A binder for this site has to cover a largely helical surface on which greasy side chains lie among charged ones, burying the former without stranding the latter. The target is a bacterial type II secretion system protein E domain-containing protein from Chloroflexi bacterium RBG_13_56_8b, possibly one domain of it, and the binder is a 119-residue nanobody. Every structure and every change in binding described here comes from computation, not experiment.

Target sequence: MVRRICPDCSHLIEAPVVEQIAYEKETGEKKTEFIYGTGCKSCAYTGYRGRIGIFEILTMSDTIRMMIANRVSSTEIRMQALKEGMVTMMNDGMRKVKGGITTPSEVLRNAYSTG

Starting nanobody: QVQLQESGGGLVQAGGSLRLSCAASGSLSGVDAIGWYRQAPGKLRELVAAILTFYPDHYADSVKGRFTISRDNAKNTVYLQMNSLKAEDTAVYYCNAYQLRPPGSPEYWGQGTQVTVSS

Structure prediction before any mutation:
């Protein structure tokens, strides 16, 4: 889960370079400015209001099904899924950043905090 | 709170090498990215290289293959090995640390060290 940008105080702001790098590595697009909430009374000065999920979805290919049936490790199954083009939680989050829904910092904080 | 001190700058001939050091006064274990920026006179500050928690080490296209960033946790120090130096590498080099947690944590900058590459 990541927080949504507060619509009442949202502004286009140049991001710290680390956040720019993360966005580029996930989306393939160079972008220096992103929408951030600066904080207002409506969001208790956090800059965020509401939440949205970020997901990593495993598609059950025939190869993956056979690996599960053969009790292949979850690590190996994940590696195969990535090879097959699975959208990671970090990638899903940065797609939502591209859509102006959340910030790169929210995605970075939460994509590695989900177990 | 992290305090950063750069060293290792100086004058070097084109084609030469330098190693910059960035010593931290606090633990680097709480830092989500640490890296090197540079600024030449009359130009904007640009990222040179960074060690990132979530990704492989990052390099600017202009320095790929020539510069290497590394970290020594025992010495609480980050290094920038600069090889095959060119005149366009002349700049003040700054160490920078970024903390993602808690939200709104400041970036910290060192004072900078001058690198001058003569032809």
């Amino acid at each position: 889960m990541v927080r949504r940008i507060c619509p009442d105080c949202s502004h286009l702001i140049e991001a710290p370079v680390v956040e720019q790098i993360a966005y580029e590595k996930e989306t393939g697009e160079k972008k220096t400015e992103f929408i951030y909430g600066t904080g207002c009374k409506s969001c208790a000065y956090t800059g965020y209001r509401g939440r949205i999920g970020i997901f990593e979805i495993l598609t059950m290919s025939d190869t993956i099904r056979m690996m599960i049936a053969n009790r292949v490790s979850s690590t190996e199954i994940r590696m195969q899924a990535l090879k097959e083009g699975m959208v990671t939680m970090m990638n899903d989050g940065m797609r939502k950043v591209k859509g102006g829904i959340t910030t790169p910092s929210e995605v970075l904080r939460n994509a590695y905090s989900t177990g | 709170q992290v305090q950063l001190q750069e060293s290792g700058g100086g004058l070097v001939q084109a084609g030469g090498s330098l190693r910059l050091s960035c010593a931290a006064s606090g633990s680097l274990s709480g830092v989500d990215a640490i890296g090197w920026y540079r600024q030449a006179p009359g130009k904007l500050r640009e990222l040179v290289a960074a060690i990132l928690t979530f990704y492989p080490d990052h390099y600017a296209d202009s320095v790929k293959g020539r510069f290497t960033i590394s970290r020594d946790n025992a010495k609480n120090t980050v290094y920038l090995q600069m090889n095959s130096l060119k005149a366009e590498d002349t700049a003040v080099y700054y160490c920078n640390a970024y903390q993602l947690r808690p939200p709104g944590s400041p970036e910290y900058w060192g004072q900078g060290t001058q690198v001058t590459v003569s032809s």

Residues are numbered sequentially along each chain, not by an antibody scheme. At the start, the nanobody's CDR2 loop sets F54 against target M90, L108 and Y112, and Y55 against target A22, K25 and E26. From CDR3, Y98 covers target P16 and V18 and hydrogen-bonds to E19, while L100 meets target S105, L108 and R109. Substitutions are always in the nanobody, and each mutant is made from the running best and compared with it.

## Mutant 1: Y55F and Y98W

With Y55F and Y98W, the nanobody is predicted to bind far more weakly. Each tyrosine had combined ring packing with a hydrogen bond, Y55 to target E26 and Y98 to target E19. Both hydroxyls are now gone, a plausible cost beside carboxylates, but no reliable pose emerges to test that reading. The starting design stays.

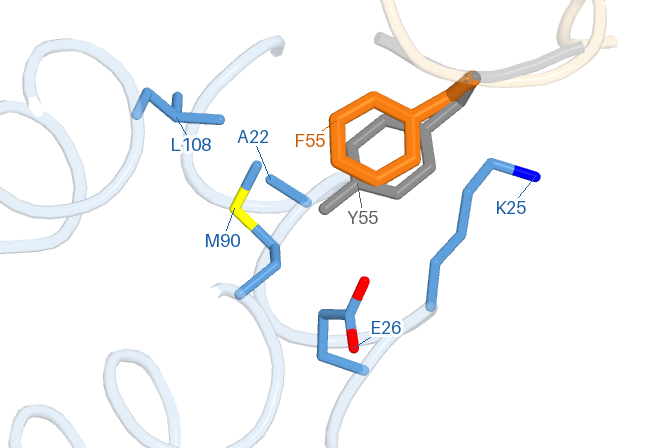
Y55F, laid onto the earlier design's pose near target A22, K25 and E26, with the old side chain gray, the new one orange and target residues blue. The close-ups each come from a single predicted structure, whose polar contacts are dashed; the text counts only contacts that most of the models share.

## Mutant 2: T53I and P106G

The pair T53I and P106G is predicted to bind more tightly. In CDR2, T53 made no lasting contact, whereas isoleucine rests against target Y112, a suitable partner for a hydrocarbon side chain. CDR3 position 106 makes no steady contact either way, though glycine may let the loop resettle. Nanobody F54 also gains target A111, Y98 gains L108, and the P103 backbone bonds to R3. The credit cannot be divided, and both substitutions are carried forward.

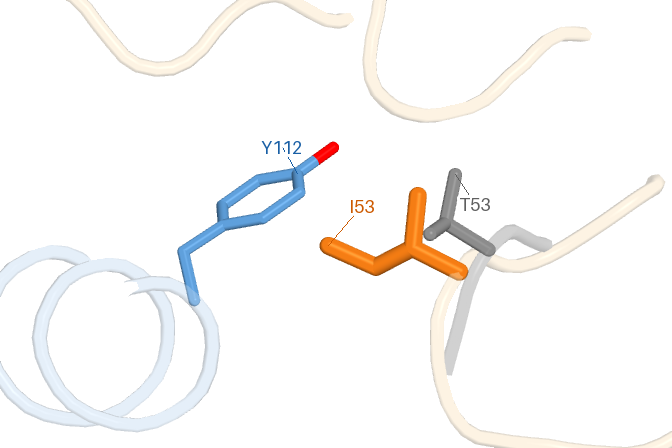
T53I beside target Y112.

## Mutant 3: L52M and Y55W

Combining L52M and Y55W gives a mutant predicted to bind more weakly. Methionine trades target V18 for I21. Tryptophan keeps the tyrosine's contacts, including the bond to target E26, and also reaches M90 and L108. Nanobody P103 leaves target T46, but new hydrogen bonds appear elsewhere, so the contacts do not explain the decline. Neither substitution is kept.

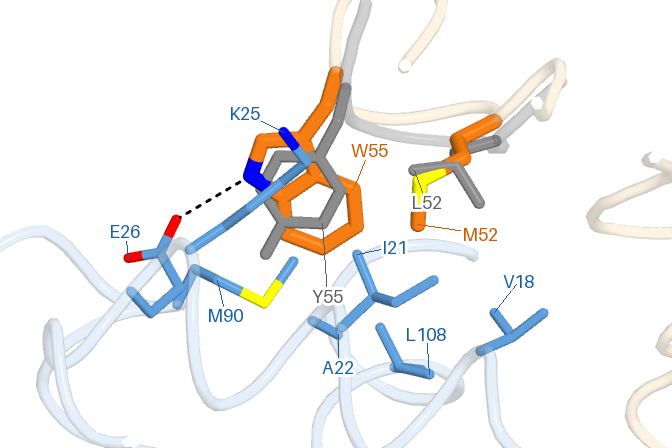
Y55W and L52M among target V18, I21, A22, K25, E26, M90 and L108.

## Mutant 4: F54I, Y98Q and L100S

Predicted binding is far weaker with F54I, Y98Q and L100S, which are discarded. All three original side chains lay against target L108, and F54 and L100 also met Y112. Removing two rings and turning a leucine into a small polar residue probably strips too much nonpolar surface, although the mutant cannot be placed with confidence.

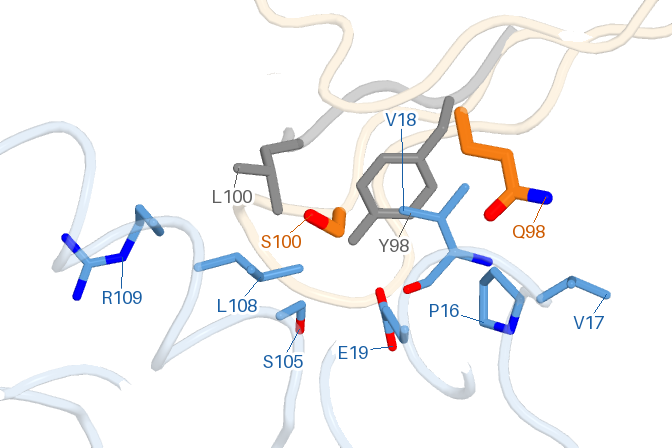
Y98Q and L100S, laid onto the earlier design's pose near target P16, V18, E19, L108 and R109.

## Mutant 5: D32N, L100I and P103V

The mutant carrying D32N, L100I and P103V is predicted to bind more tightly. In CDR1, asparagine gives up the aspartate's hydrogen bond to target Y112 and only grazes that residue. I100 retains target L108 and Y112 and exchanges S105 for R109. V103 stays on target T46, while the backbone bond to R3 passes to nanobody P102. Removing a charge beside a hydrophobic patch may help, but the contacts show no clear cause. This becomes the running best.

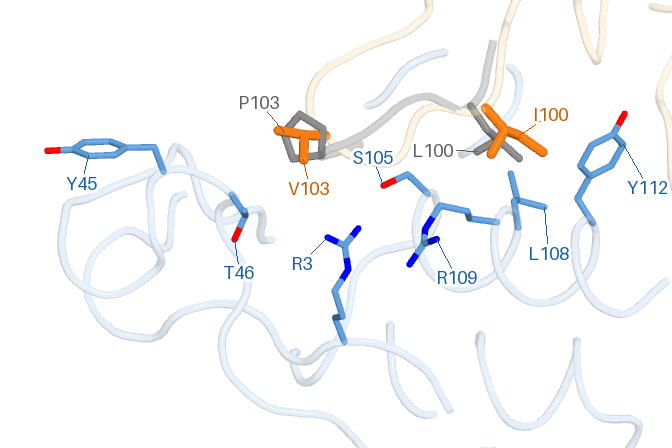
L100I and P103V with target R3, T46, S105, L108, R109 and Y112.

## Mutant 6: Y55R and Y98W

Y55R with Y98W is predicted to bind far more weakly, and the running best stands. Arginine could in principle pair with target E26, but it also brings positive charge toward K25. Tryptophan is bulkier than Y98 and lacks its hydroxyl for target E19. With the pose uncertain, neither explanation can be checked.

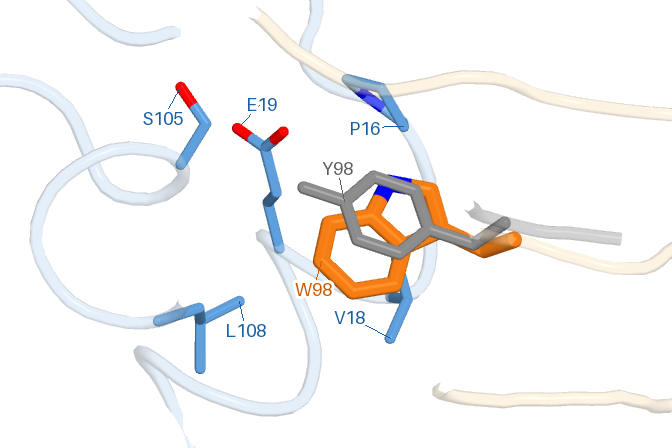
Y98W near target P16, V18, E19 and L108.

## Mutant 7: I53L and Y55G

Weaker binding is predicted for I53L with Y55G. Leucine still meets target Y112, but glycine has no side chain to cover A22 or bond to E26, and merely brushes K25 and Y112. Nanobody F54 shifts from target M90 and A111 toward V18 and A22, which suggests that the tyrosine helps hold its neighbour in place. Both substitutions are dropped.

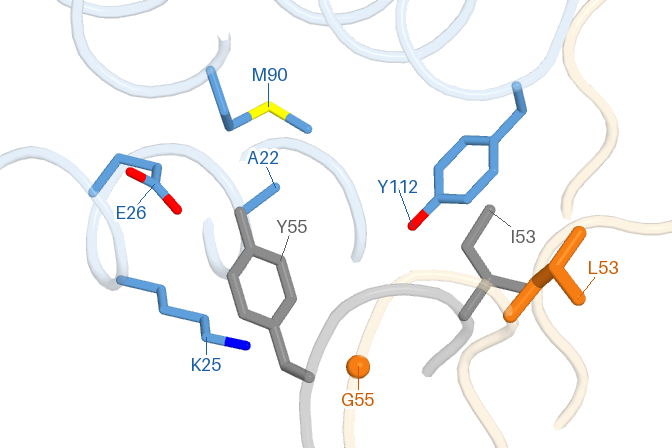
Y55G and I53L with target A22, K25, E26, M90 and Y112.

## Mutant 8: Y55D and E107R

Introducing Y55D and E107R leaves the nanobody predicted to bind far more weakly. Aspartate puts a negative charge where tyrosine bonded to target E26. In CDR3, E107 had touched target P16 and accepted a hydrogen bond from the V17 backbone, a role arginine's side chain cannot fill. Either mismatch could matter, but there is no trustworthy pose. The running best is unchanged.

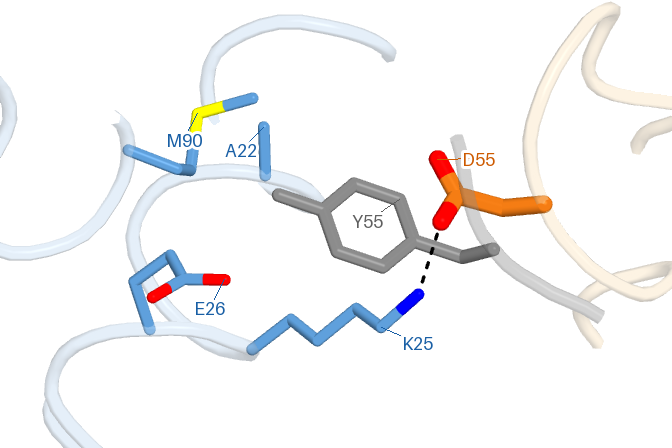
Y55D near target A22, K25, E26 and M90.

## Mutant 9: F54L and P102E

F54L and P102E together are predicted to bind about as tightly as the running best. Leucine keeps target Y112 but loses M90, L108 and A111. E102 preserves the bond to target R3, which uses the nanobody's main chain. New packing by nanobody N32, L47 and L52, or glutamate's charge near R3, may offset the smaller side chain at 54. The pair is not adopted.

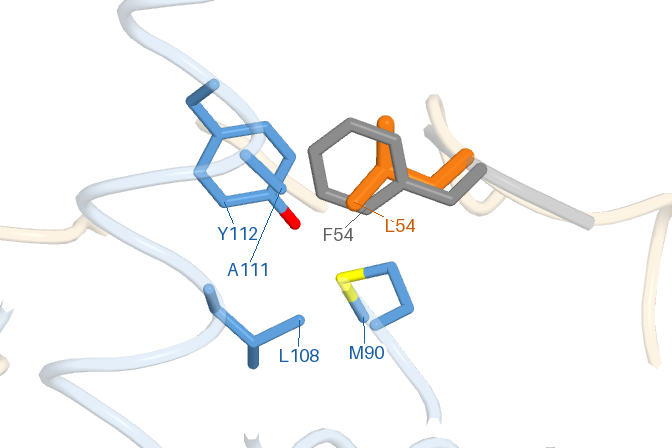
F54L facing target M90, L108, A111 and Y112.

## Mutant 10: H58R and I100Q

With H58R and I100Q, the prediction is for weaker binding. In CDR2, arginine replaces a hydrogen bond to target K25 with packing on I21 and a salt bridge to E24. Q100 bonds to the target R109 backbone but leaves Y112, while nanobody F54 loses target L108. The new polar links apparently fail to repay the lost nonpolar contact, and neither substitution is retained.

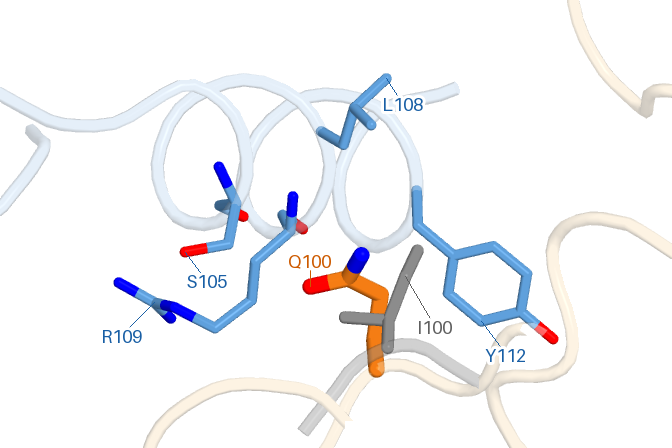
I100Q beside target S105, L108, R109 and Y112.

## Mutant 11: N32R and Y98N

The N32R and Y98N mutant is predicted to bind far more weakly and is set aside. Arginine adds length and charge where asparagine only skimmed target Y112. At 98, asparagine can still donate a hydrogen bond, but is probably too short to span target P16, V18, E19 and L108 as tyrosine does. No dependable pose shows where either ends up.

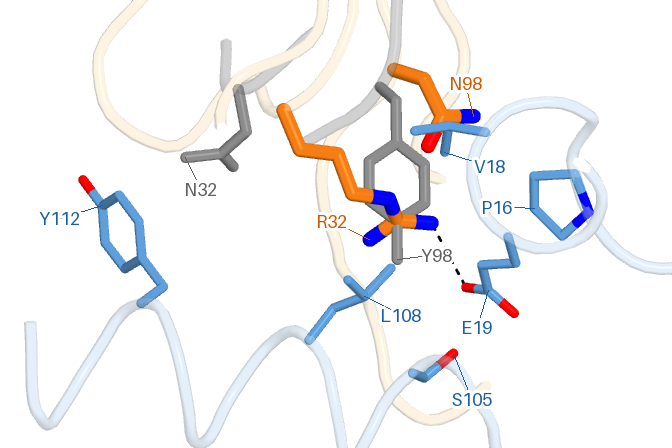
Y98N and N32R near target P16, V18, E19, L108 and Y112.

## Mutant 12: F54L and Y98A

When F54L is paired with Y98A, the nanobody is predicted to bind far more weakly. L54 again holds only target Y112. Alanine makes glancing contact with target P16 and V18 and loses both L108 and the bond to E19. Since F54L was tolerated alongside P102E, the missing tyrosine is the likelier cause. The running best remains.

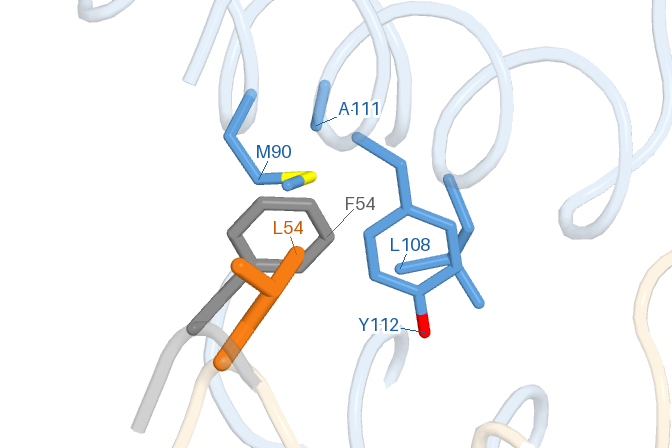
F54L with target M90, L108, A111 and Y112.

## Mutant 13: Y55T and S105T

Y55T with S105T is predicted to bind more weakly. Threonine at 55 has a hydroxyl but little reach, touching target K25 and losing A22 and E26. As with glycine there, nanobody F54 slips off target M90 and A111, again suggesting a supporting role for the ring. Nanobody T105, like the serine before it, makes only faint contacts. Neither goes forward.

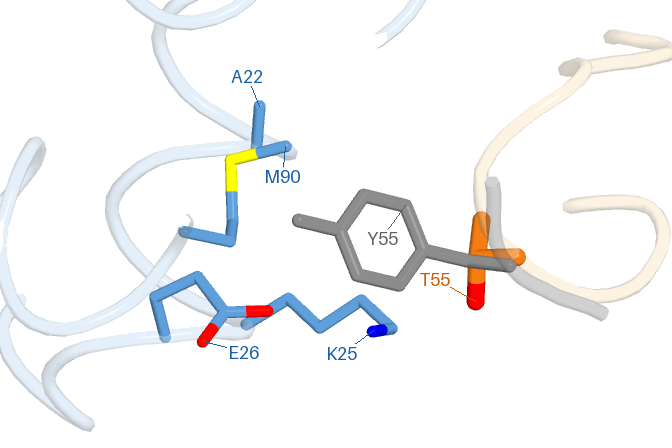
Y55T beside target A22, K25, E26 and M90.

## Mutant 14: A33H and F54I

For A33H and F54I, predicted binding is weaker. In CDR1, histidine keeps the alanine's contact with target V18 and adds packing and a hydrogen bond to Y112. I54 holds target M90 and Y112 but loses L108 and A111. Leucine lost those too in mutant 9 with no net cost, so these contacts alone cannot account for the result. The pair is not kept.

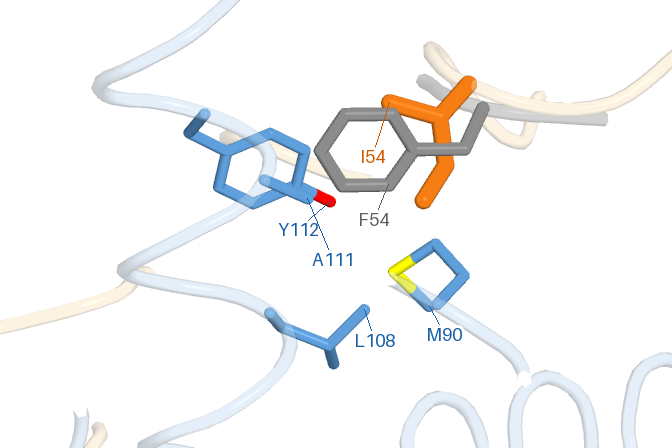
F54I among target M90, L108, A111 and Y112.

## Mutant 15: N32L and I100L

The nanobody with N32L and I100L is predicted to bind more tightly. Where asparagine barely reached target Y112, L32 lies against both Y112 and L108. L100, the starting residue restored, keeps target R109 and Y112 but leaves L108. The nanobody's G30 backbone also gains a hydrogen bond to target Y112. Fuller burial of this hydrophobic patch is a likely explanation, though neither substitution is tested alone. Both enter the running best.

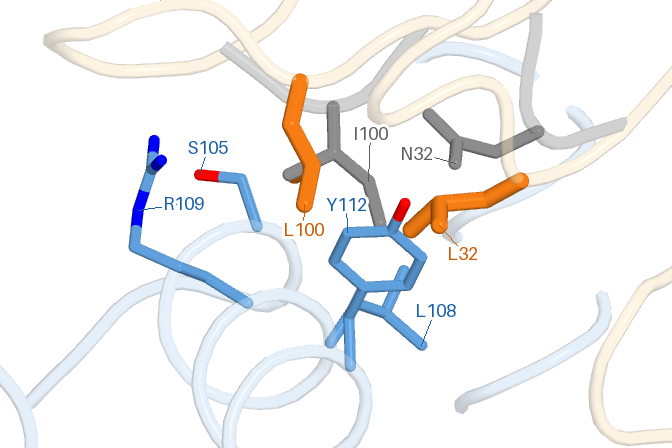
I100L and N32L around target S105, L108, R109 and Y112.

## Mutant 16: G30V, Y55H and R101W

Together, G30V, Y55H and R101W are predicted to bind far more weakly, and none is kept. Valine touches target Y112 but forfeits the glycine's backbone bond to it. H55 still bonds to target E26, though it no longer packs against it, and W101 keeps the backbone bond to target R109. Nanobody L100 also loses target Y112, and V103 loses Y48. Disturbed loop shapes may contribute, but the size of the drop is not well explained.

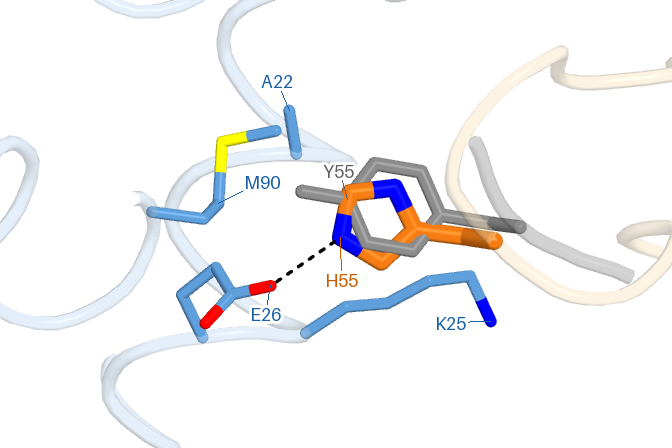
Y55H near target A22, K25, E26 and M90.

## Mutant 17: G30I and Y98L

Far weaker binding is predicted for G30I with Y98L. Isoleucine replaces the backbone bond to target Y112 with side-chain contact, and nanobody L32 loses its hold on that ring. L98 covers target P16 and V18 but reaches neither E19 nor L108. Hydrophobicity alone seems insufficient at 98, although the change at 30 may share the cost. The running best is retained.

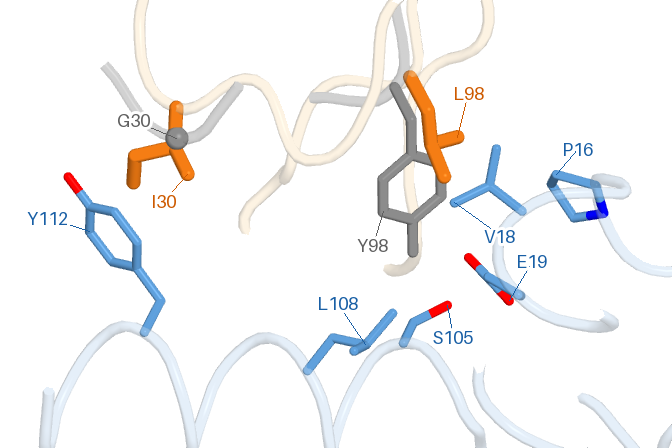
Y98L and G30I with target P16, V18, E19, L108 and Y112.

## What the site asks of a binder

The best design overall is mutant 15, which differs from the start by D32L, T53I, P103V and P106G. It is predicted to bind far more tightly than the starting nanobody, with a confidently modelled interface.

Final nanobody: QVQLQESGGGLVQAGGSLRLSCAASGSLSGVLAIGWYRQAPGKLRELVAAILIFYPDHYADSVKGRFTISRDNAKNTVYLQMNSLKAEDTAVYYCNAYQLRPVGSGEYWGQGTQVTVSS

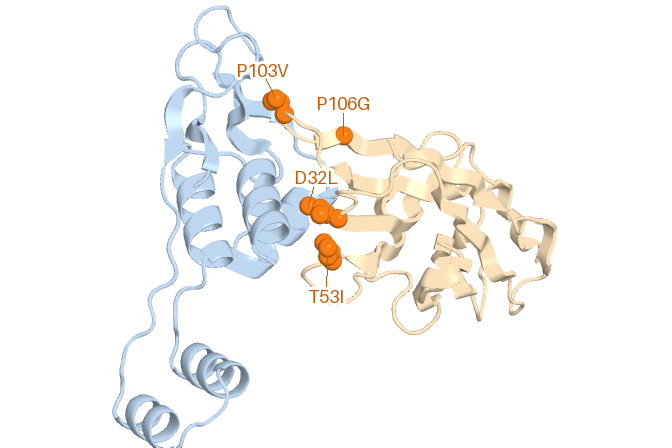
The final complex, with the target pale blue, the nanobody pale orange and side chains that differ from the start as orange spheres.

The predictions favor tyrosine at nanobody positions 55 and 98, each laying a ring on the target and offering a hydroxyl to a glutamate, E26 and E19 respectively. Every mutant that replaces Y55 is predicted to bind more weakly, and every one that replaces Y98 far more weakly, although each also carries another substitution.

Around target L108 and Y112, they favor nonpolar side chains: leucine at 32, isoleucine at 53, leucine or isoleucine at 100, and phenylalanine at 54, where leucine is tolerated in one combination. Glycine appears to suit position 30, whose backbone bonds to target Y112. V103, on target T46 and Y48, and G106 accompany predicted gains without being shown to cause them.

The changes to avoid, by these predictions, are replacing either tyrosine, putting a polar side chain at 100 and adding branched bulk at 30. An extra hydrogen bond or salt bridge is no assurance of tighter predicted binding, particularly when existing packing is lost along the way.